# Side-chain swaps in a minibinder against a homing endonuclease

The target was a LAGLIDADG domain-containing homing endonuclease from a marine sediment metagenome.

Target sequence: MYEGITEIEWAQLATWLNSDGSISIQKSRPKRLGLTPIYRSRVAVSNTNRNVMDWLQTRFGGAVYLALRRPGHKPVLVWRCAAAERLALLKQALPYLIVKQDRASLAIRYEEAMTWNGKSEKGRRPSAIMPMVEQERREALYQQSLQLNRKGSVDGSY

Starting binder sequence: HPKYFGHKTGEKKADKLMAKYAKKIKKEHKRLVKKYGLSKLEQTKLYRKLRREANKKVMKKMEKVVKKYM

Predicted starting complex, target first:
């Protein structure tokens, strides 16, 4: 999947992930009541430098998008690892991470242990209801991700 | 409600715009894989190239929309 990516490039990616990146499990709630939460892992890098984003996308795949935090503020560029590639990317980057190794290991555990994909029986509409055991498992991993990211946060550094 | 506020909103908009290219990308990928008999590695590199080209178009659209909120 990442043939031709050098050890130096993996170390460079890991440096960007340590400094300007995020590795997390995310939770979102559907608008409709009675639906179970949606969980997913996320690996992303935010920066205003276009050359960094072009390099990340060219070498590691994924997509780049714009985010605007507040009206009148300069937008940031965000590179996001593709869903199909996140597990492989995390495993390859893990040895080079300094600060976020636990977050990466947790995201790897999440991706390796997925047993339910959220599709309905016929695929006509997305399944909104996750089995309780799987919901509890994903919630626990999400809560661990929040704790790991809280430990790495410094108030006022935003 | 602003369409591009926050990372989640921008991410969702980009995914929706990229989805509009999904059928074209799949068709062109399949055509070129068959035409040149590409290996698995070459198929992956081609798919990433096609998605990157579409993503550049999506980024231009997003830039226009974001400018309205700056």
């Amino acid at each position: 999947m990442y043939e031709g990516i050098t050890e130096i490039e993996w170390a460079q990616l890991a440096t960007w992930l340590n400094s300007d990146g995020s590795i997390s499990i995310q939770k979102s709630r559907p608008k409709r009541l009675g639906l179970t939460p949606i969980y997913r892992s996320r690996v992303a890098v935010s920066n205003t430098n276009r050359n960094v984003m072009d390099w990340l996308q060219t070498r590691f795949g994924g997509a780049v998008y714009l985010a605007l935090r507040r009206p009148g503020h300069k937008p940031v560029l965000v590179w996001r690892c593709a869903a199909a590639e996140r597990l492989a990317l995390l495993k390859q980057a893990l040895p080079y991470l300094i600060v976020k190794q636990d977050r990466a290991s947790l995201a790897i555990r999440y991706e390796e242990a997925m047993t339910w994909n959220g599709k309905s029986e016929k695929g006509r509409r997305p399944s909104a209801i996750m089995p309780m055991v799987e919901q509890e498992r994903r919630e626990a991993l999400y809560q661990q991700s929040l704790q790991l990211n809280r430990k790495g946060s410094v108030d006022g550094s935003y | 409600h602003p369409k591009y506020f926050g990372h989640k909103t921008g991410e969702k908009k980009a995914d929706k715009l990229m989805a509009k290219y999904a059928k074209k990308i799949k068709k062109e990928h399949k055509r070129l894989v068959k035409k040149y008999g590409l290996s698995k590695l070459e198929q992956t590199k081609l798919y990433r190239k096609l998605r990157r080209e579409a993503n550049k178009k999506v980024m231009k659209k997003m830039e226009k929309v974001v400018k309205k909120y700056m």

All structures and binding outcomes described here were computed, and none was measured.

## Contacts along the target's strands

The first design, E11I+V66L, ranked far worse than the starting binder. Binder Glu11 had formed salt bridges with target Arg42 and Arg80, while binder Val66 had rested against target Leu66, Leu68 and Pro75. The variant could not be placed reliably. Losing the acid was a plausible cause, though neither swap was tested alone.

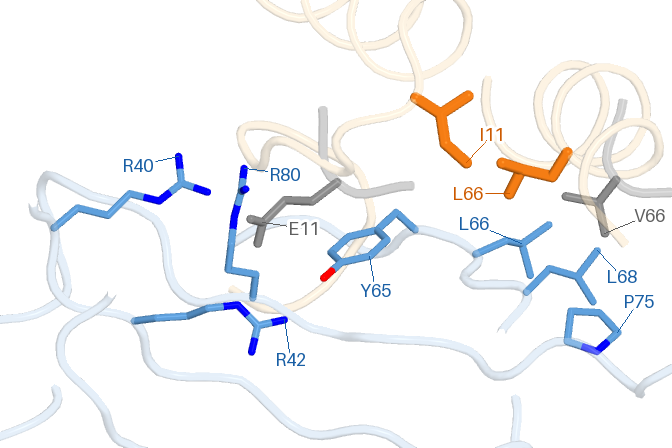
E11I+V66L laid onto the earlier pose, with old side chains gray, new ones orange and target residues, including Arg42, Leu66 and Arg80, blue. Each close-up shows one of several predicted models, with close polar atoms joined by dashes; some don't hold up in repeat predictions, and the text doesn't count them.

H7D+A14Q, in the binder's first helix, ranked better and became the working design. Binder His7 had leaned on target Ala67, whereas Asp7 paired with target Arg69. Binder Gln14 kept alanine's contact with target Tyr65. An acid suited this arginine-rich surface in principle, but either swap could have supplied the gain.

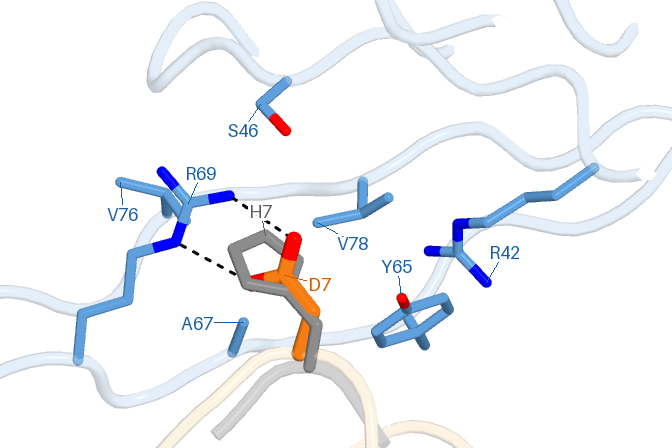
H7D beside target Tyr65, Ala67 and Arg69.

N55R+M70Y was predicted to be severely damaging. In the binder's second helix, Asn55 had hydrogen-bonded to target Gln57 and the backbone of target Val64; arginine gave these up for a bond to target Tyr65. At the binder's tip, Tyr70 extended its contact from target Pro75 to His73 and Lys74. The new contacts apparently did not repay the losses.

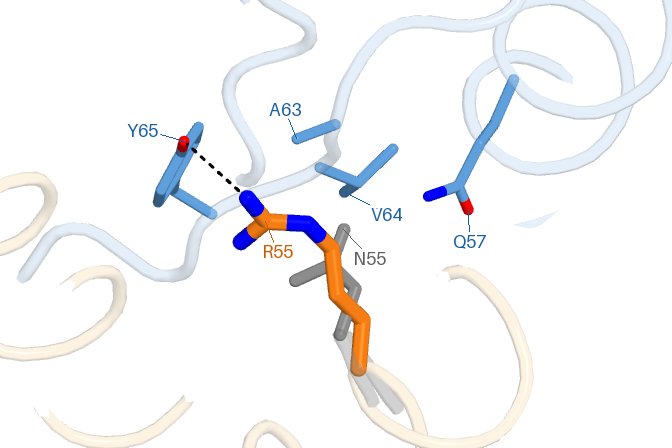
N55R near target Gln57, Val64 and Tyr65.

With Q14M+R48K, the binder ranked far worse and had no dependable pose. Binder Gln14 had touched target Tyr65, and binder Arg48 had linked target Glu85 with the backbone of target Met1. Lysine keeps the charge but lacks arginine's broad hydrogen-bonding group, which may have mattered, although the methionine could also have contributed.

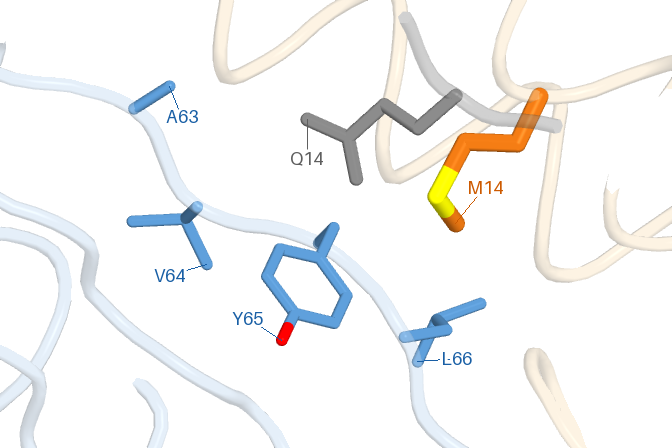
Q14M laid onto the earlier pose, beside target Val64, Tyr65 and Leu66.

N55R alone also ranked far worse, with no trustworthy placement. This swap was therefore damaging even without M70Y. The binder's compact asparagine probably fitted against target Gln57 and the Val64 backbone in a way that a long, charged side chain could not.

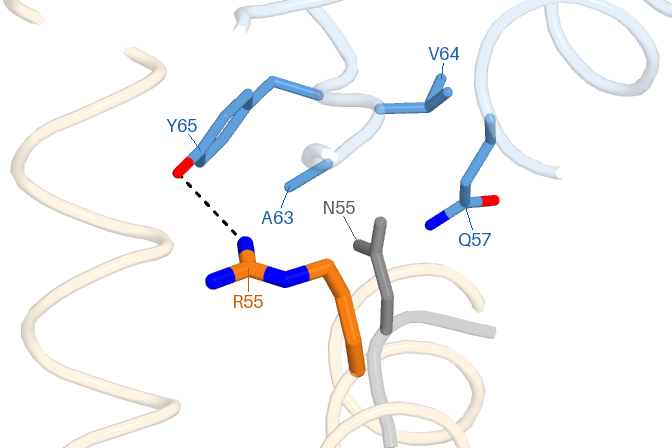
N55R with target Gln57, Ala63, Val64 and Tyr65.

The prediction for F5Q+R48L+M70A was strongly damaging. Binder Phe5 had lain against target Leu68, Arg69 and Pro71, and binder Met70 against target Pro75. Both positions lost hydrophobic surface, and leucine could not reproduce binder Arg48's salt bridge to target Glu85. The pose was too uncertain to show new contacts.

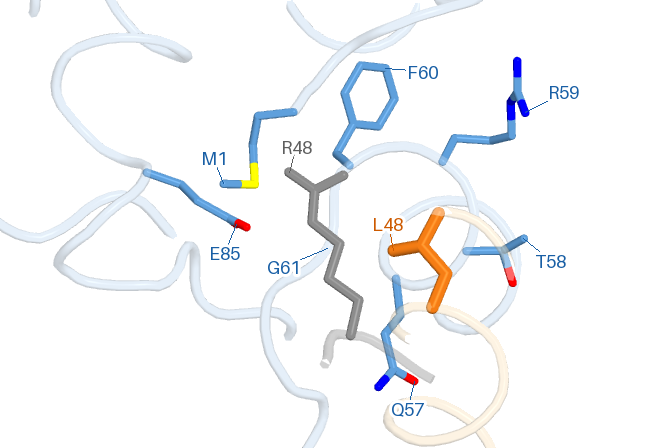
R48L near target Met1, Gly61 and Glu85.

M62Q was predicted to be tolerated, ranking about level with the working design, and was not carried forward. Binder Met62 had only grazed target Leu66, while glutamine packed against it and hydrogen-bonded to its backbone. The added bond may merely have replaced one to water.

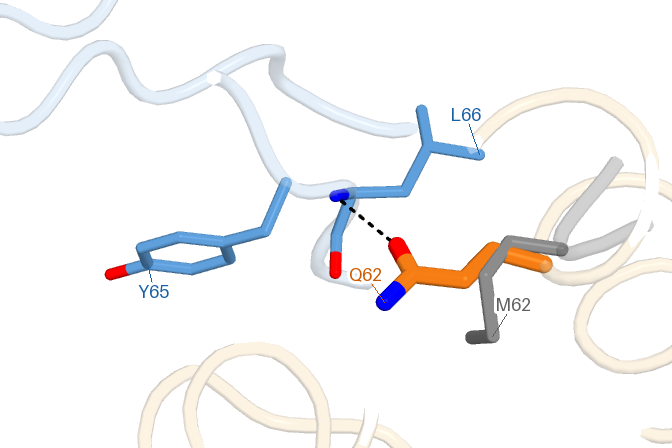
M62Q next to target Tyr65 and Leu66.

## The flanking helices and loops

K12R+R48A+R52P ranked far worse. Binder Lys12 had sat near the like-charged target Lys31, and Arg12 found no lasting partner. Binder Ala48 lost the links to target Met1, Gly61 and Glu85, while Pro52 loosened the contact with target Gln57. Proline also tends to disrupt a helix, so both lost contacts and backbone strain were plausible causes.

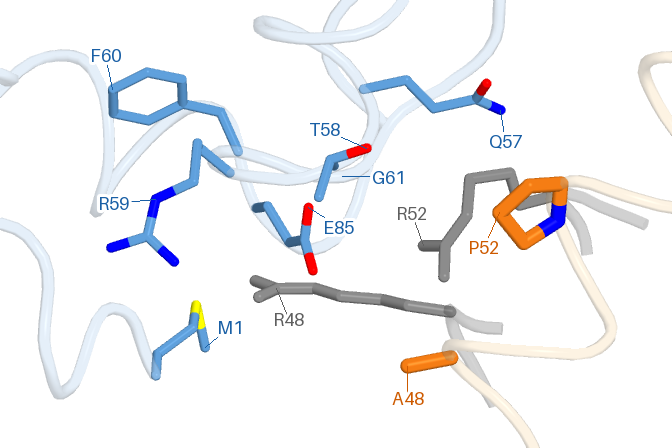
R48A+R52P facing target Met1, Gln57 and Glu85.

D15L+Y69F was predicted to be highly damaging. Binder position 15 exchanged a salt bridge with target Arg80 for contact with target Tyr65. Binder Tyr69 had packed against target Leu68 and shared a backbone hydrogen bond with target Gly72, but Phe69 merely brushed that loop. Either loss could have outweighed the new hydrophobic contact.

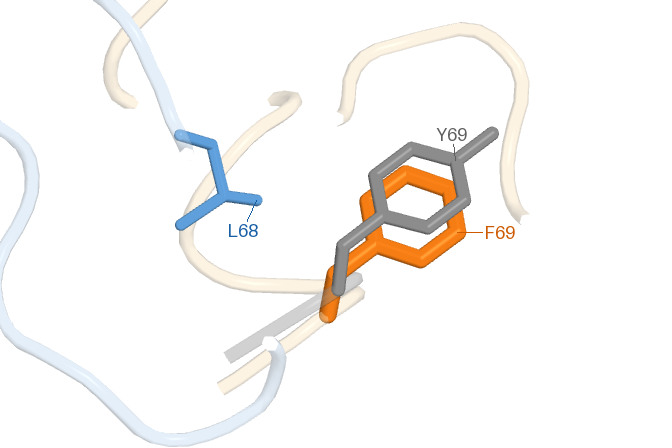
Y69F beside target Leu68.

M62V+E63K+Y69F ranked much worse than the working design. Binder Val62 settled against target Leu66, and binder Phe69 retained target Leu68 but lost the bond to Gly72. Binder Glu63 had paired with target Arg50, where Lys63 now placed a like charge. Repulsion was a likely contributor, though the swap was not isolated.

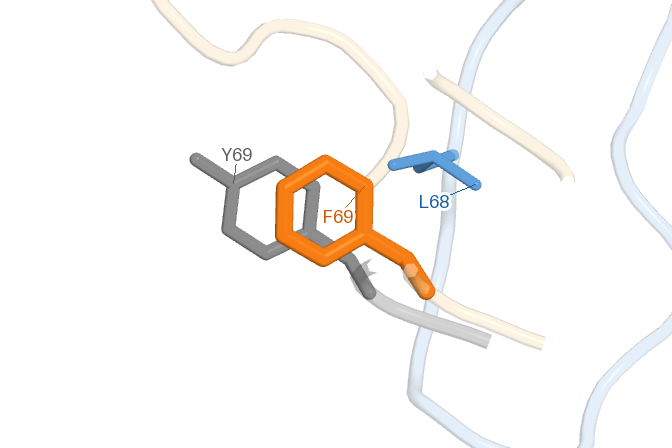
Y69F and the nearby target Leu68.

For Y4L+G6P+R52N, the ranking was far worse. The binder's opening loop lost its light touch on target Ala67 and Leu68, although binder Asn52 added a hydrogen bond to target Gln57. Elsewhere, binder Asp7 parted from target Arg69, and binder Tyr69 from target Leu68 and Gly72. Replacing flexible glycine with proline may have reshaped the binder's loop.

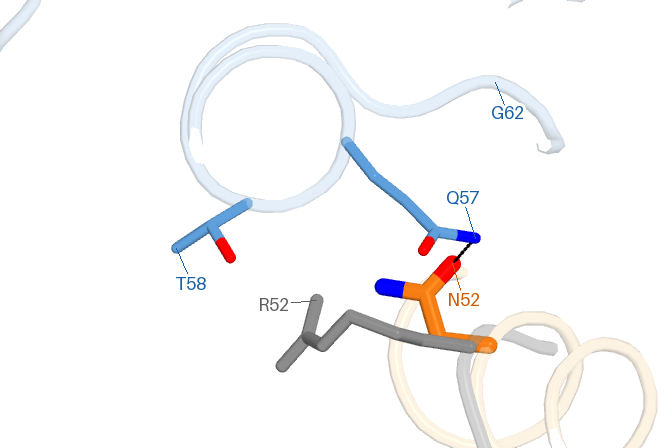
R52N near target Gln57 and Thr58.

E11D+D15E+L41K was predicted to be very damaging. Binder Glu15 preserved the salt bridge to target Arg80, but the shorter Asp11 lost target Arg42, Tyr65 and Arg80. Binder Lys41 only skimmed target Glu3, where leucine had packed. Reach seemed to matter as well as charge at position 11, though the other swaps may have shared the blame.

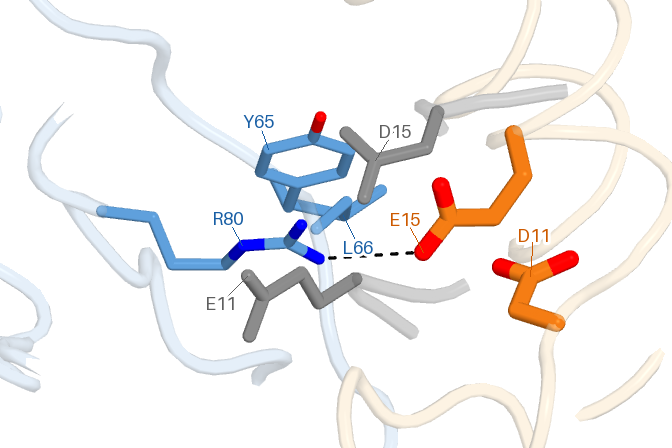
E11D+D15E near target Tyr65 and Arg80, with the old binder laid onto the new pose.

## The second helix and the target's N-terminal side

R52A ranked better and was carried into the working design. Alanine still touched target Gln57, and binder Arg48 gained contact with target Thr58 and a hydrogen bond to the Arg59 backbone. Removing a bulky, like-charged neighbour while preserving the helix may have let Arg48 settle. The gain came despite losses elsewhere, including binder Asp7's bridge to target Arg69.

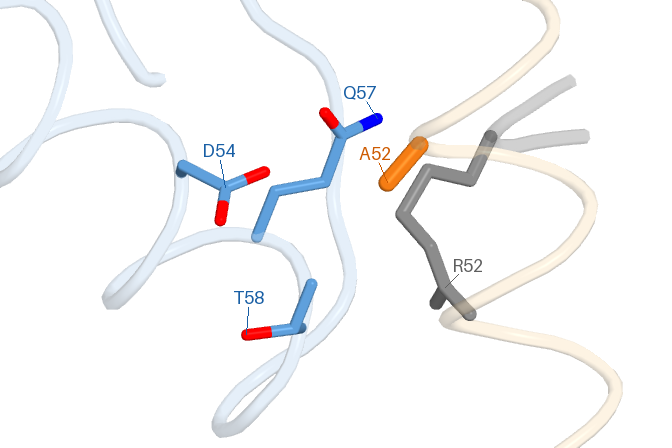
R52A opposite target Asp54, Gln57 and Thr58.

L41K ranked worse than this new working design. Lysine touched target Glu3 as leucine had, without forming a salt bridge. Binder Asp7 regained target Arg69, but binder Arg48 lost target Thr58, and binder Lys56 lost its bridge to target Asp54. The swap may have unsettled the second helix.

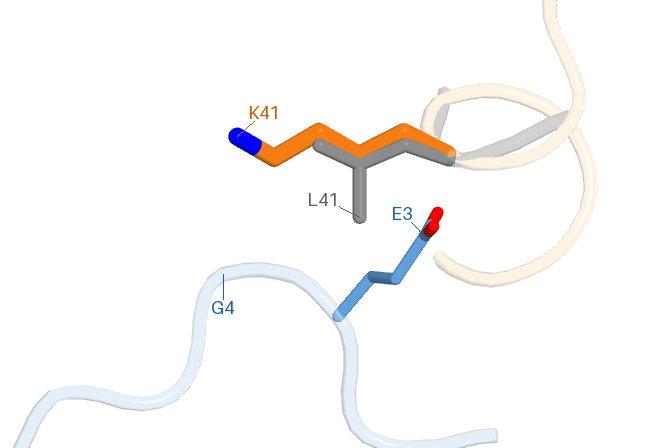
L41K beside target Glu3 and Gly4.

## The binder's opening loop and first helix

F5W+G6N+M62Q was predicted to be advantageous and became the working design. Binder Phe5 had touched target Pro71; Trp5 instead lay against target Leu68 and hydrogen-bonded to the backbones of Leu66 and Leu68. Binder Asn6 and Gln62 made only glancing contacts, while binder Asp7 engaged target Tyr65 and Arg69. Since M62Q had been neutral earlier, the loop swaps were the likelier source of the gain.

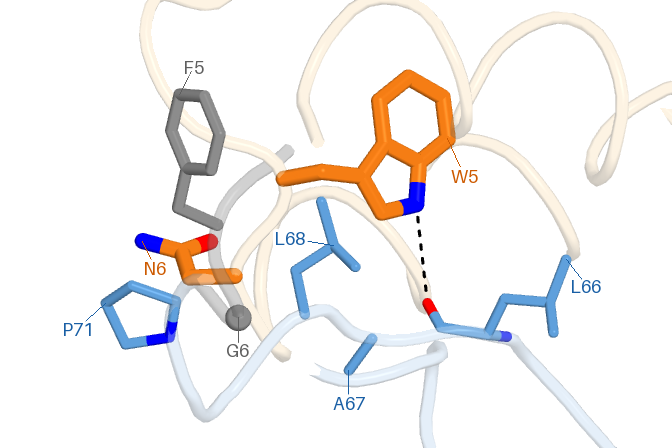
F5W+G6N along target Leu66, Ala67, Leu68 and Pro71.

D7E+D15I+L41K ranked worse. Binder Glu7 kept aspartate's partners and added a salt bridge to target Arg42, but binder Ile15 gave up the bridge to target Arg80. Binder Lys41, already unfavorable alone, still touched target Glu3. The cost could not be assigned to any single swap.

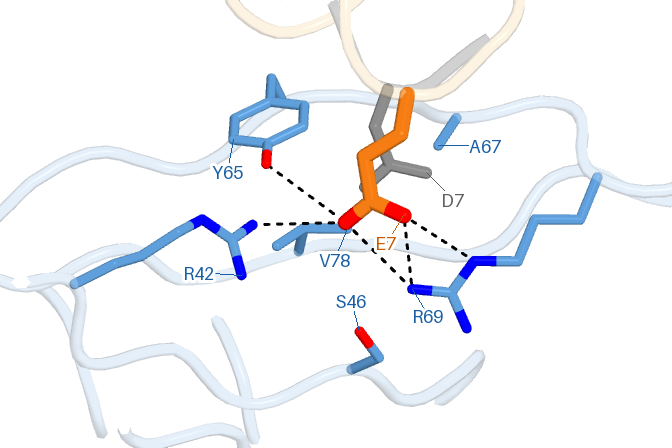
D7E among target Arg42, Tyr65, Ala67 and Arg69.

On its own, D7E was predicted to be damaging. Binder Glu7 held on to target Ala67 and Arg69 but lost Tyr65, and binder Trp5 lost its backbone bond to target Leu68. Although binder Gln14 and Asp15 gained contacts, the longer acid may have pushed the adjacent loop out of position.

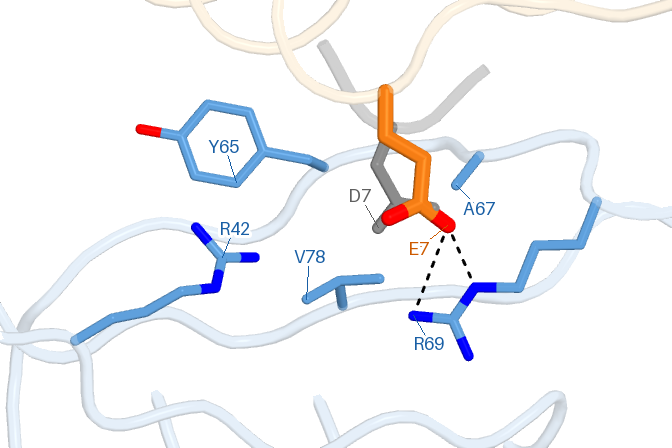
D7E with target Tyr65, Ala67 and Arg69.

Q14R+Y69E ranked worse. Binder Arg14 kept glutamine's contact with target Tyr65 but brought positive charge near target Arg80, which lost its bridge to binder Asp15. Binder Glu69 dropped tyrosine's faint contact with target Leu68. Disturbed charge pairing offered one explanation, though the swaps were not separated.

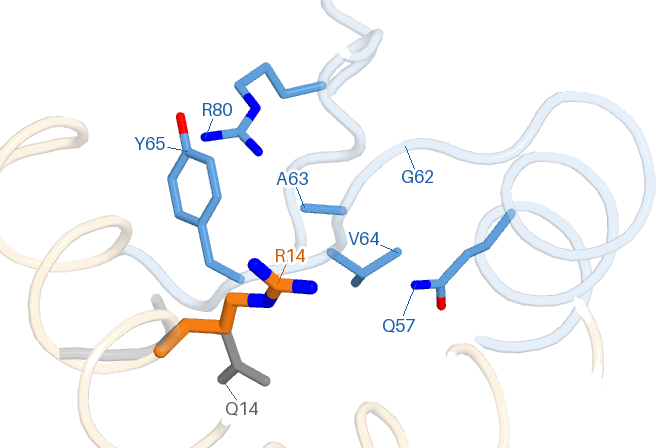
Q14R near target Ala63, Tyr65 and Arg80.

## The whole interface

The best design carried F5W+G6N+H7D+A14Q+R52A+M62Q. It ranked far better than the start, and its interface was predicted with confidence.

Final binder sequence: HPKYWNDKTGEKKQDKLMAKYAKKIKKEHKRLVKKYGLSKLEQTKLYRKLRAEANKKVMKKQEKVVKKYM

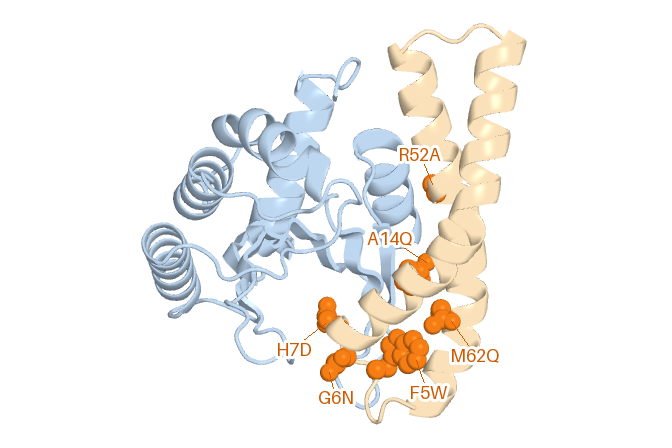
The final complex, with the target pale blue, the binder pale orange and side chains that differ from the start as orange spheres.

The predictions favored an acidic first helix facing target Arg42, Arg69 and Arg80, with binder Asp7, Glu11 and Asp15 beside a neutral Gln14. Length mattered at position 7, and probably at 11. They also favored binder Trp5, introduced with Asn6, along target Leu66 and Leu68, while hydrophobic binder Met59, Val66 and Met70 covered the patch formed by target Val64, Leu66, Leu68 and Pro75.

On the binder's second helix, the preferred pattern was leucine at 41, arginine at 48 to reach target Glu85 and nearby backbone, a small alanine at 52, asparagine at 55 for target Gln57 and Val64, and an acid at 63 opposite target Arg50. Single swaps argued against binder Arg55, Lys41 and Glu7. Combined swaps argued more tentatively against introducing proline at 6 or 52, replacing binder Arg48 or Tyr69, removing the interface acids, or setting positive charges beside the target's arginines.